# Reading a minibinder interface on UPF0102 protein KC474_07360

The target is UPF0102 protein KC474_07360, from an unclassified member of the Cyanobacteriota; the sequence shown may be a single domain of it.

Target sequence: MTRNRQWLGRYGETVALRYVQSERGFTILDTNWRDGRRGELDIVAFDDNRLRLRFIEVKTRRTTQFGHPAEAVNTSKQDTIRHLAQAYITQRQGILPQYRDVSFDIISIQLDAQHTHQIEYLESAF

Starting binder, 63 residues: DDLEIFIMHVGYMNGIEPEAIDKRDPRFVRIVADYVKDSPEAKRFLRRNRSSEFVRKVLRELQ

Co-folded model of the target and the binder:
Amino acid sequence: MTRNRQWLGRYGETVALRYVQSERGFTILDTNWRDGRRGELDIVAFDDNRLRLRFIEVKTRRTTQFGHPAEAVNTSKQDTIRHLAQAYITQRQGILPQYRDVSFDIISIQLDAQHTHQIEYLESAF
Amino acid sequence: DDLEIFIMHVGYMNGIEPEAIDKRDPRFVRIVADYVKDSPEAKRFLRRNRSSEFVRKVLRELQ
């Protein structure tokens, strides 16, 4: 079955961005930041309350049921995201807000057949 | 339902909740046309979905 991965992922990223801003109140620093061809950071956000730089991976999928566990990010992808985060910080040295730590978070978005979405936010998922 | 996800995406990017989308509203048709006019990918997607009256309205708006 060929599916429209591009629109599902794009919708999921738009939903996630709004959730980060509106429900979590984080400051968005960047979206879809790329380091050449090495990959992409989906959302980079700053949590003012915790002084935490959050690197947020967005995973979107369709399901016929809500409540499925969030899909884990495999080890290779985790390593890629960590390297991209390091590059991001290096390239933004001197302009990032003063932060105390970093976290690698996952937003899992599940869209059912009736086009209702459920959001699960996994802080410090890796 | 790929078309519905596309419509929801464009609506969401423009501050329109999925529940508030009205495909018959000419203003919404124009919003989608504006999104699509500079996206060859989105144009190709719409051309594959001409069975939808909404899609035909958007494509007419582009002409």

The target's site centres on a helix bearing Gln6, Trp7, Leu8, Arg10, Tyr11, Thr14, Val15 and Arg18. Loop residues Asn4 and Arg5 precede it, and strands contribute Arg62, Leu111, His115 and His117. The binder lays helix 1 along this surface, while helix 3 meets the target around Trp7.

Every structure here is computed, and every verdict on binding is a prediction drawn from a modelled interface, not a measurement. Each mutant is compared with the template, the best design up to that point.

## Helix 1 and its flanking contacts

Problem: What happens with Y12F in helix 1, E17D in the following loop and A42K in helix 3?

Solution: Predicted binding is reduced. Phe12 keeps the packing of Tyr12 against target Tyr11, Thr14, Val15 and Arg18 and adds His117, but the hydrogen bond to Arg18 disappears. The shorter Asp17 loses the salt bridge to Arg18, and Lys42 gives up the contact of Ala42 with target Trp7. Elsewhere, binder Ile5 leaves Leu111 and binder Glu41 loses its salt bridge with Arg10. Weaker pairing with both arginines is a plausible cause.

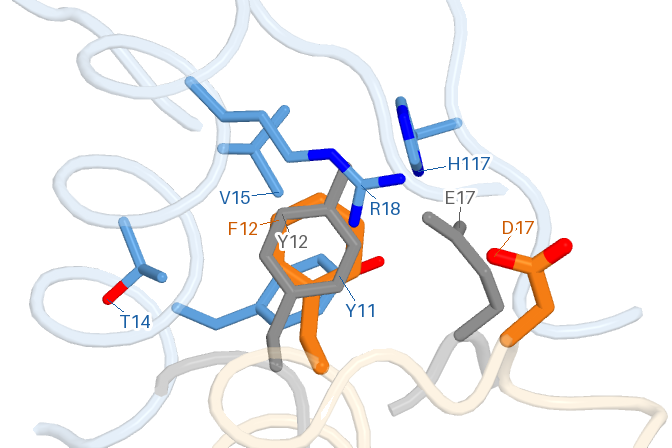
Y12F and E17D beside target Tyr11, Thr14, Val15, Arg18 and His117, with old side chains gray, new ones orange and target residues blue. Throughout, dashed lines are the polar contacts of just the one model drawn; the text goes by what most predictions agree on, which may be fewer bonds.

Problem: How does a mutant fare with E4T and M8Q in helix 1, plus A42W?

Solution: Predicted binding is greatly reduced, and the binder cannot be placed reliably. In the template, Glu4 and Met8 rest on target His115, with Met8 also against Tyr11. Polar glutamine may suit those rings poorly, and tryptophan may overcrowd the space Ala42 fills beside target Trp7.

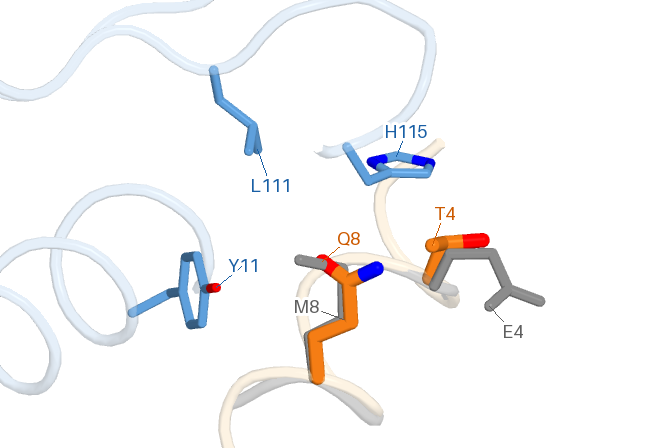
M8Q and E4T, overlaid on the template's pose, near target Tyr11, Leu111 and His115.

Problem: What follows from exchanging two acids, through D2I in helix 1 and E41Q in helix 3?

Solution: The pair reduces predicted binding and leaves the pose uncertain. Binder Asp2 ordinarily touches target Asn4, while Glu41 hydrogen-bonds to Gln6 and forms a salt bridge with Arg10. Glutamine has similar reach but no charge to pair with arginine, which could explain part of the loss.

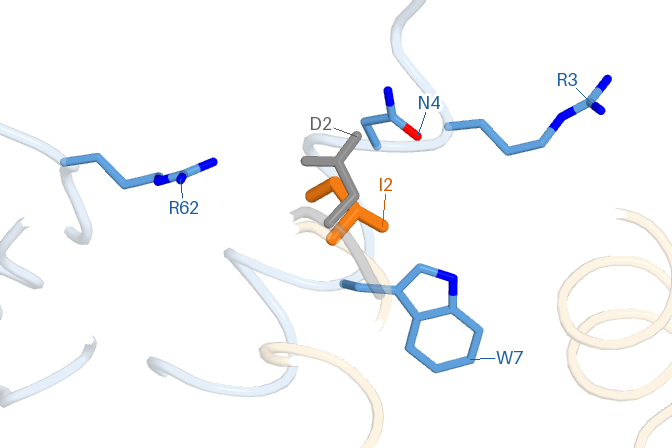
D2I with target Arg3, Asn4, Trp7 and Arg62.

Problem: Consider D1N at the binder's tip with E41I and F45L in helix 3. Which way does the prediction move?

Solution: Predicted binding is sharply reduced, with no dependable docking. The template's Asp1 hydrogen-bonds to target His115, and Phe45 lies against Trp7. Isoleucine can make neither polar interaction of Glu41, and leucine lacks a flat ring, so helix 3 may lose two supports at once.

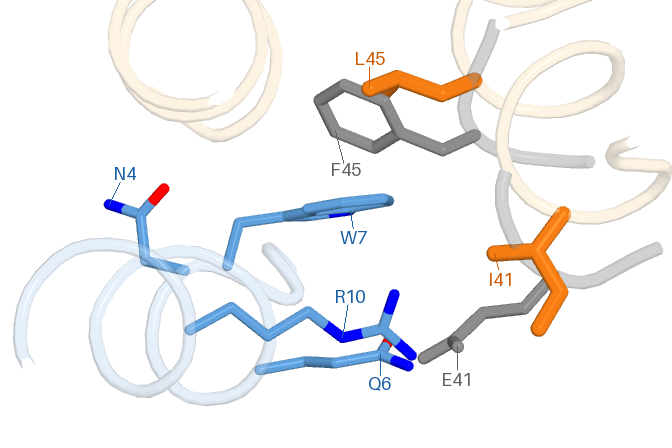
E41I and F45L near target Asn4, Gln6, Trp7 and Arg10.

Problem: What if M8Q is combined with E17Y and A42V?

Solution: A large reduction in predicted binding results, and the model settles on no trustworthy arrangement. Tyrosine cannot reproduce the salt bridge from Glu17 to target Arg18, and valine adds bulk beside Trp7. Both mutants containing M8Q fare badly, although their other substitutions prevent a verdict on it alone.

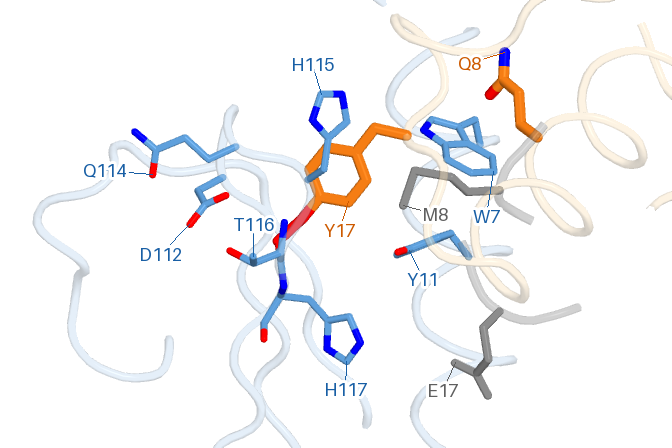
M8Q and E17Y with target residues including Trp7, Tyr11, His115 and His117.

Problem: What do two threonines in helix 1, I5T and M8T, do?

Solution: They strongly reduce predicted binding, and the binder's position becomes doubtful. Ile5 normally packs against target Trp7, Leu8 and Leu111, and Met8 against Tyr11 and His115. Threonine is short, polar and a weak helix former, so it probably covers this largely nonpolar patch poorly.

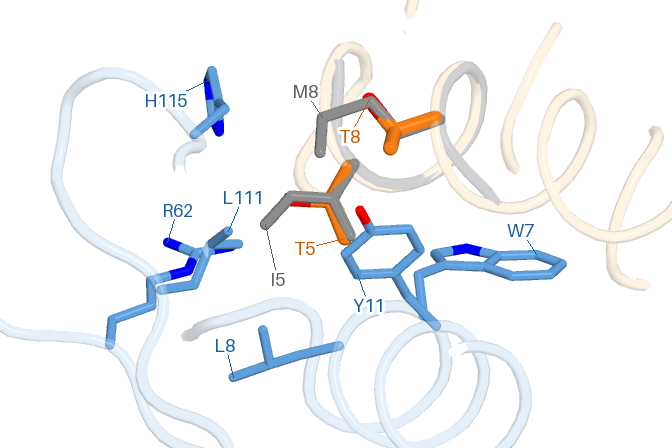
I5T and M8T, superimposed on the template's pose, beside target Trp7, Leu8, Tyr11, Arg62, Leu111 and His115.

## The aromatic face and the edge near His115

Problem: How does the interface respond to Y12W alone?

Solution: Predicted binding is reduced. Trp12 touches target Tyr11, Thr14, Val15 and Arg18, as tyrosine does, and reaches His117 too, but lacks the hydrogen bond to Arg18. The added contact apparently does not make up for a less suitable fit.

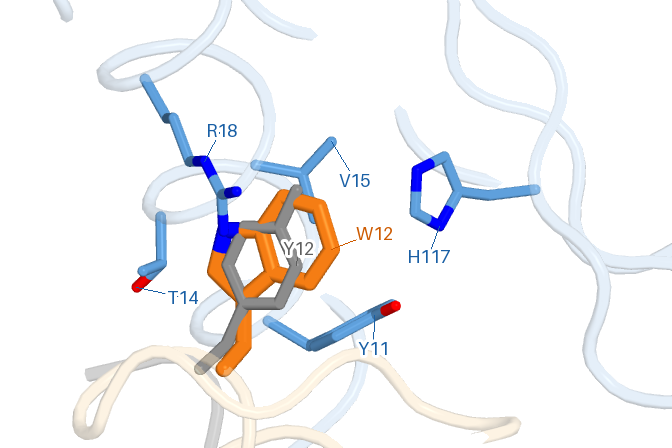
Y12W against target Tyr11, Thr14, Val15, Arg18 and His117.

Problem: What comes of E4N, H9F and M13L, all in helix 1?

Solution: Predicted binding is improved, and this mutant becomes the template. Asn4 stays against target His115, Phe9 takes over the histidine's place among Trp7, Arg10 and Tyr11, and Leu13 only grazes Thr14, where methionine packed. These positions gain no new partners. A nonpolar ring may suit the two target aromatics better than histidine, but the three substitutions share the credit.

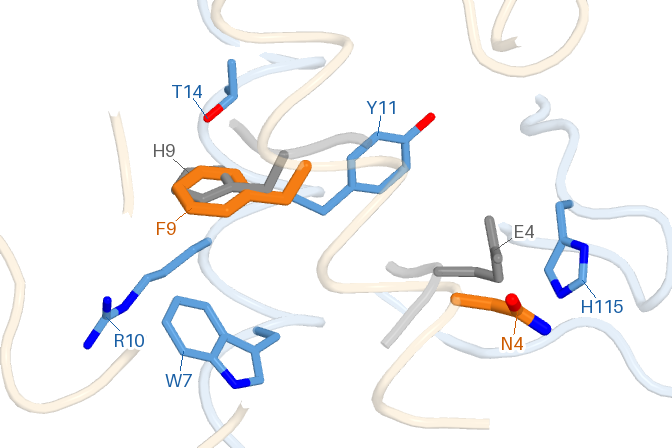
H9F and E4N with target Trp7, Arg10, Tyr11, Thr14 and His115.

Problem: On this template, what is the effect of Y12W together with F45W?

Solution: Predicted binding is much reduced, and no convincing pose emerges. The template's Tyr12 spans target Tyr11, Thr14, Val15, Arg18 and His117, with a backbone-mediated hydrogen bond to Arg18, while Phe45 rests on Trp7. Enlarging both rings may keep the two helices from seating together.

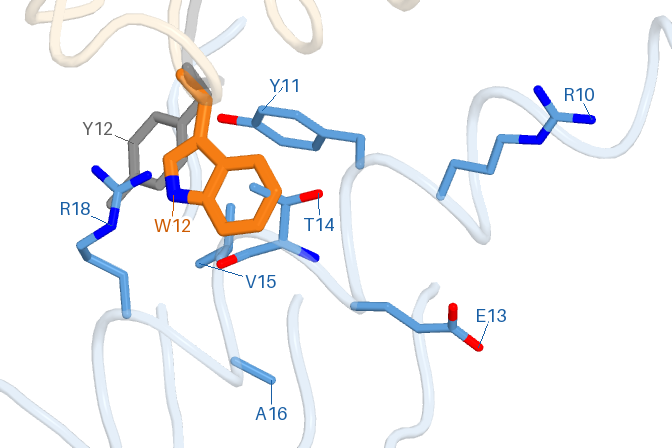
Y12W, placed on the template's pose, near target Arg10, Tyr11, Thr14, Val15 and Arg18.

Problem: What does the single helix 1 substitution F6Q do?

Solution: By itself it greatly reduces predicted binding, leaving the binder without a well-defined placement. Phe6 has just one target partner, Trp7. Replacing its ring with a flexible amide probably strips nonpolar cover from that tryptophan, and may also disturb the binder's own packing.

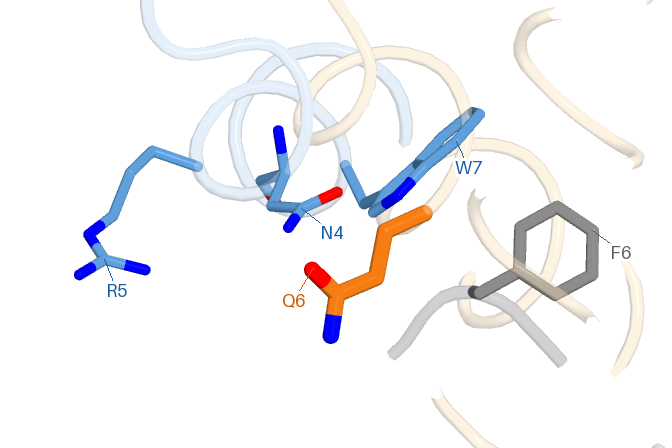
F6Q, overlaid on the template's pose, beside target Asn4, Arg5 and Trp7.

Problem: And F45W by itself?

Solution: The outcome is reduced predicted binding. Trp45 packs against target Trp7 just as Phe45 does, so the contacts offer no explanation. The smaller ring may simply fit better.

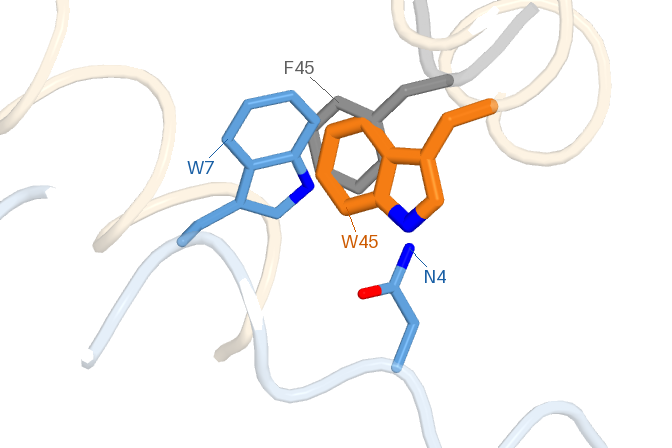
F45W next to target Asn4 and Trp7.

Problem: How do D1V and N4D, near the binder's amino terminus, affect the prediction?

Solution: Together they reduce predicted binding. In this template Asp1 has no stable target contact, and Val1 has none either. Asp4 touches target His115, as asparagine does. Unchanged contacts leave the cause open, though a negative charge at binder position 4 may be unwelcome.

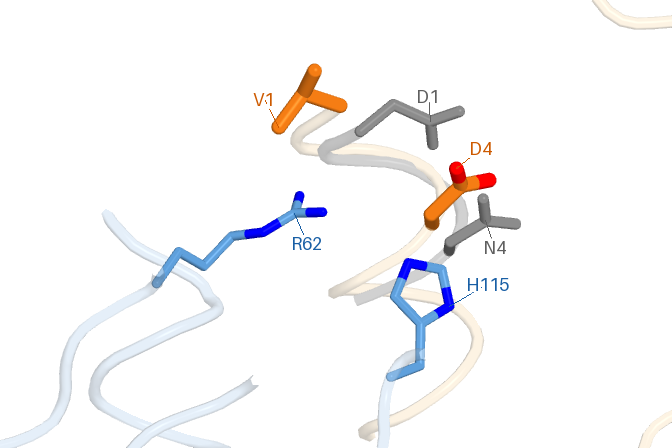
N4D and D1V near target Arg62 and His115.

Problem: What about two leucines, N4L in helix 1 and R48L in helix 3?

Solution: This pair improves predicted binding and is carried forward in the template. Leu4 offers target His115 a nonpolar surface, and leucine favors helices more than asparagine does. Binder Arg48 only brushes target Asn4, and Leu48 makes no lasting contact. Position 4 is the more direct explanation, but neither substitution is tested alone.

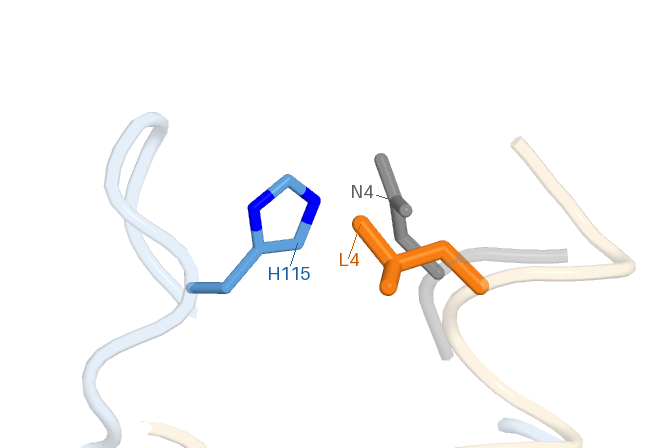
N4L beside target His115.

## Contacts with the target's arginines and Trp7

Problem: What does I5Y do in helix 1?

Solution: With this one substitution, predicted binding is improved, and the template now includes it. Tyr5 retains the isoleucine's packing on target Trp7, Leu8, Arg62 and Leu111 and adds a hydrogen bond to Arg62. Binder Pro18 also comes to rest on target Tyr11. Tyrosine appears well matched to a nonpolar patch with a polar rim, supplying both a ring and a hydroxyl.

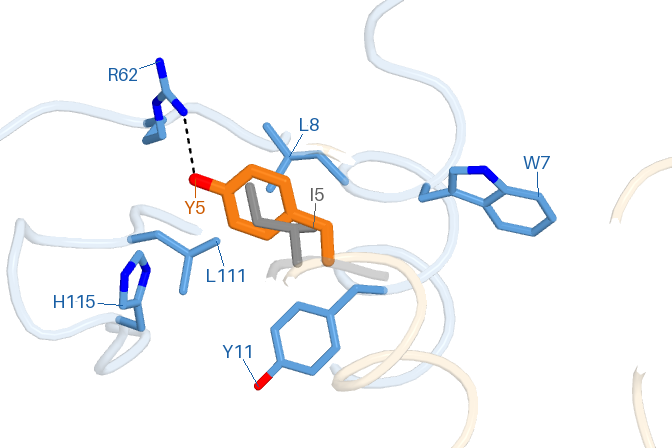
I5Y among target Trp7, Leu8, Tyr11, Arg62, Leu111 and His115.

Problem: Take Y12W, G15R in the loop after helix 1, and E41Y. What is the result?

Solution: Predicted binding comes out reduced. Here Trp12 preserves all the tyrosine's contacts, including the backbone hydrogen bond. However, binder Arg15 puts a positive charge near target Arg18, which glycine only skims. Tyr41 still packs on target Trp7 but loses the glutamate's bonds to Gln6 and Arg10, and binder Pro18 leaves Tyr11. Poorer charge matching probably contributes.

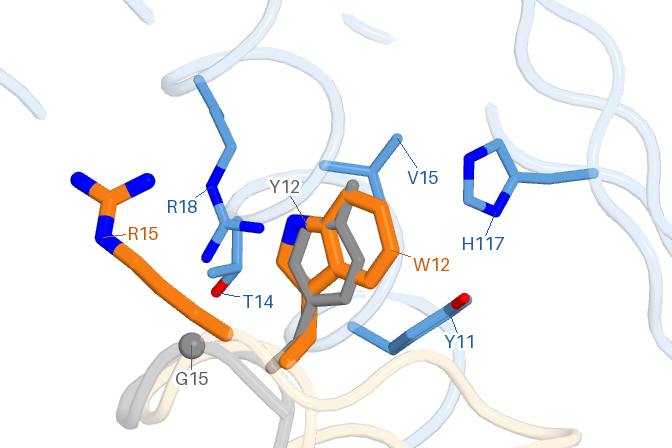
Y12W and G15R near target Tyr11, Thr14, Val15, Arg18 and His117.

Problem: What happens when F6Q is paired with L13G?

Solution: The reduction in predicted binding is large, and the docked position is unreliable. The mutant lacks the ring that meets target Trp7 and the leucine that, in this template, packs on Thr14. Glycine may also loosen helix 1, but F6Q alone has a similarly severe effect on an earlier template and could suffice.

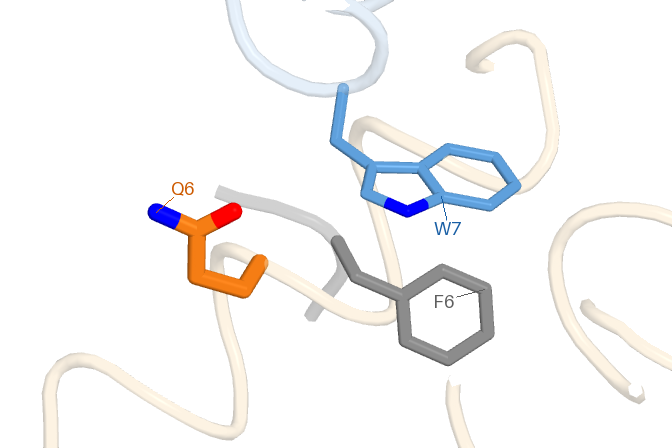
F6Q, superimposed on the template's pose, with target Trp7.

Problem: What is the effect of reversing a charge in helix 3 with E41K?

Solution: The reversal reduces predicted binding. Glu41 hydrogen-bonds to target Gln6, packs on Trp7 and pairs with Arg10. Lys41 does none of these and instead brings like charges together at Arg10. Binder Ala42 gains contact with Trp7, apparently too little to compensate.

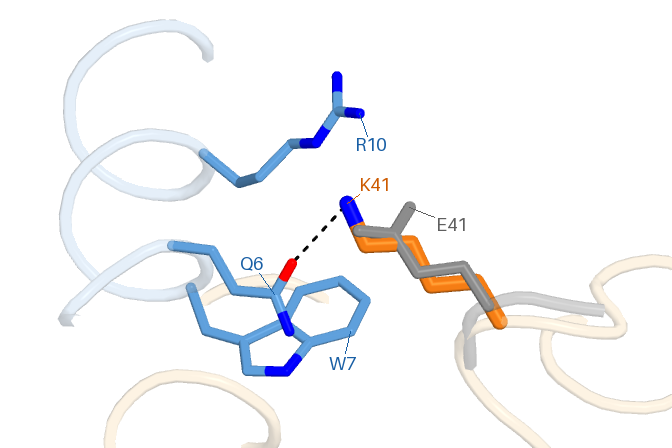
E41K near target Gln6, Trp7 and Arg10.

## What this target wants from a binder

The best design is the I5Y mutant, which differs from the start by E4L, I5Y, H9F, M13L and R48L. Its predicted binding is greatly improved over the starting binder's, and its interface is modelled with confidence.

Best design: DDLLYFIMFVGYLNGIEPEAIDKRDPRFVRIVADYVKDSPEAKRFLRLNRSSEFVRKVLRELQ

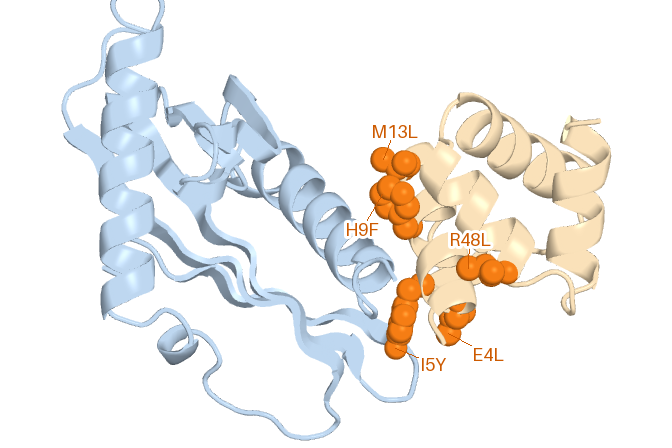
The whole final complex, with the target pale blue, the binder pale orange and side chains that differ from the start as orange spheres.

The predictions favor an aromatic cluster around target Trp7, built from binder Tyr5, Phe6, Phe9 and Phe45. Single substitutions support tyrosine over isoleucine at position 5, where it also bonds to target Arg62, and phenylalanine at positions 6 and 45. Binder Tyr12 is preferred over tryptophan along the stretch from target Tyr11 to Arg18. Nonpolar Leu4 and Met8 against His115, Leu13 against Thr14, and Phe9 are supported only by combined substitutions.

Around this core, the models favor acids facing the target's arginines: binder Glu41 at Arg10 and, less directly tested, Glu17 at Arg18. In the best design, Asp1 also pairs with Arg62.

The predictions argue against positive charges near Arg10 or Arg18, tryptophan at binder positions 12 and 45, glutamine at position 6 and, more tentatively, small or polar replacements at positions 5 and 8.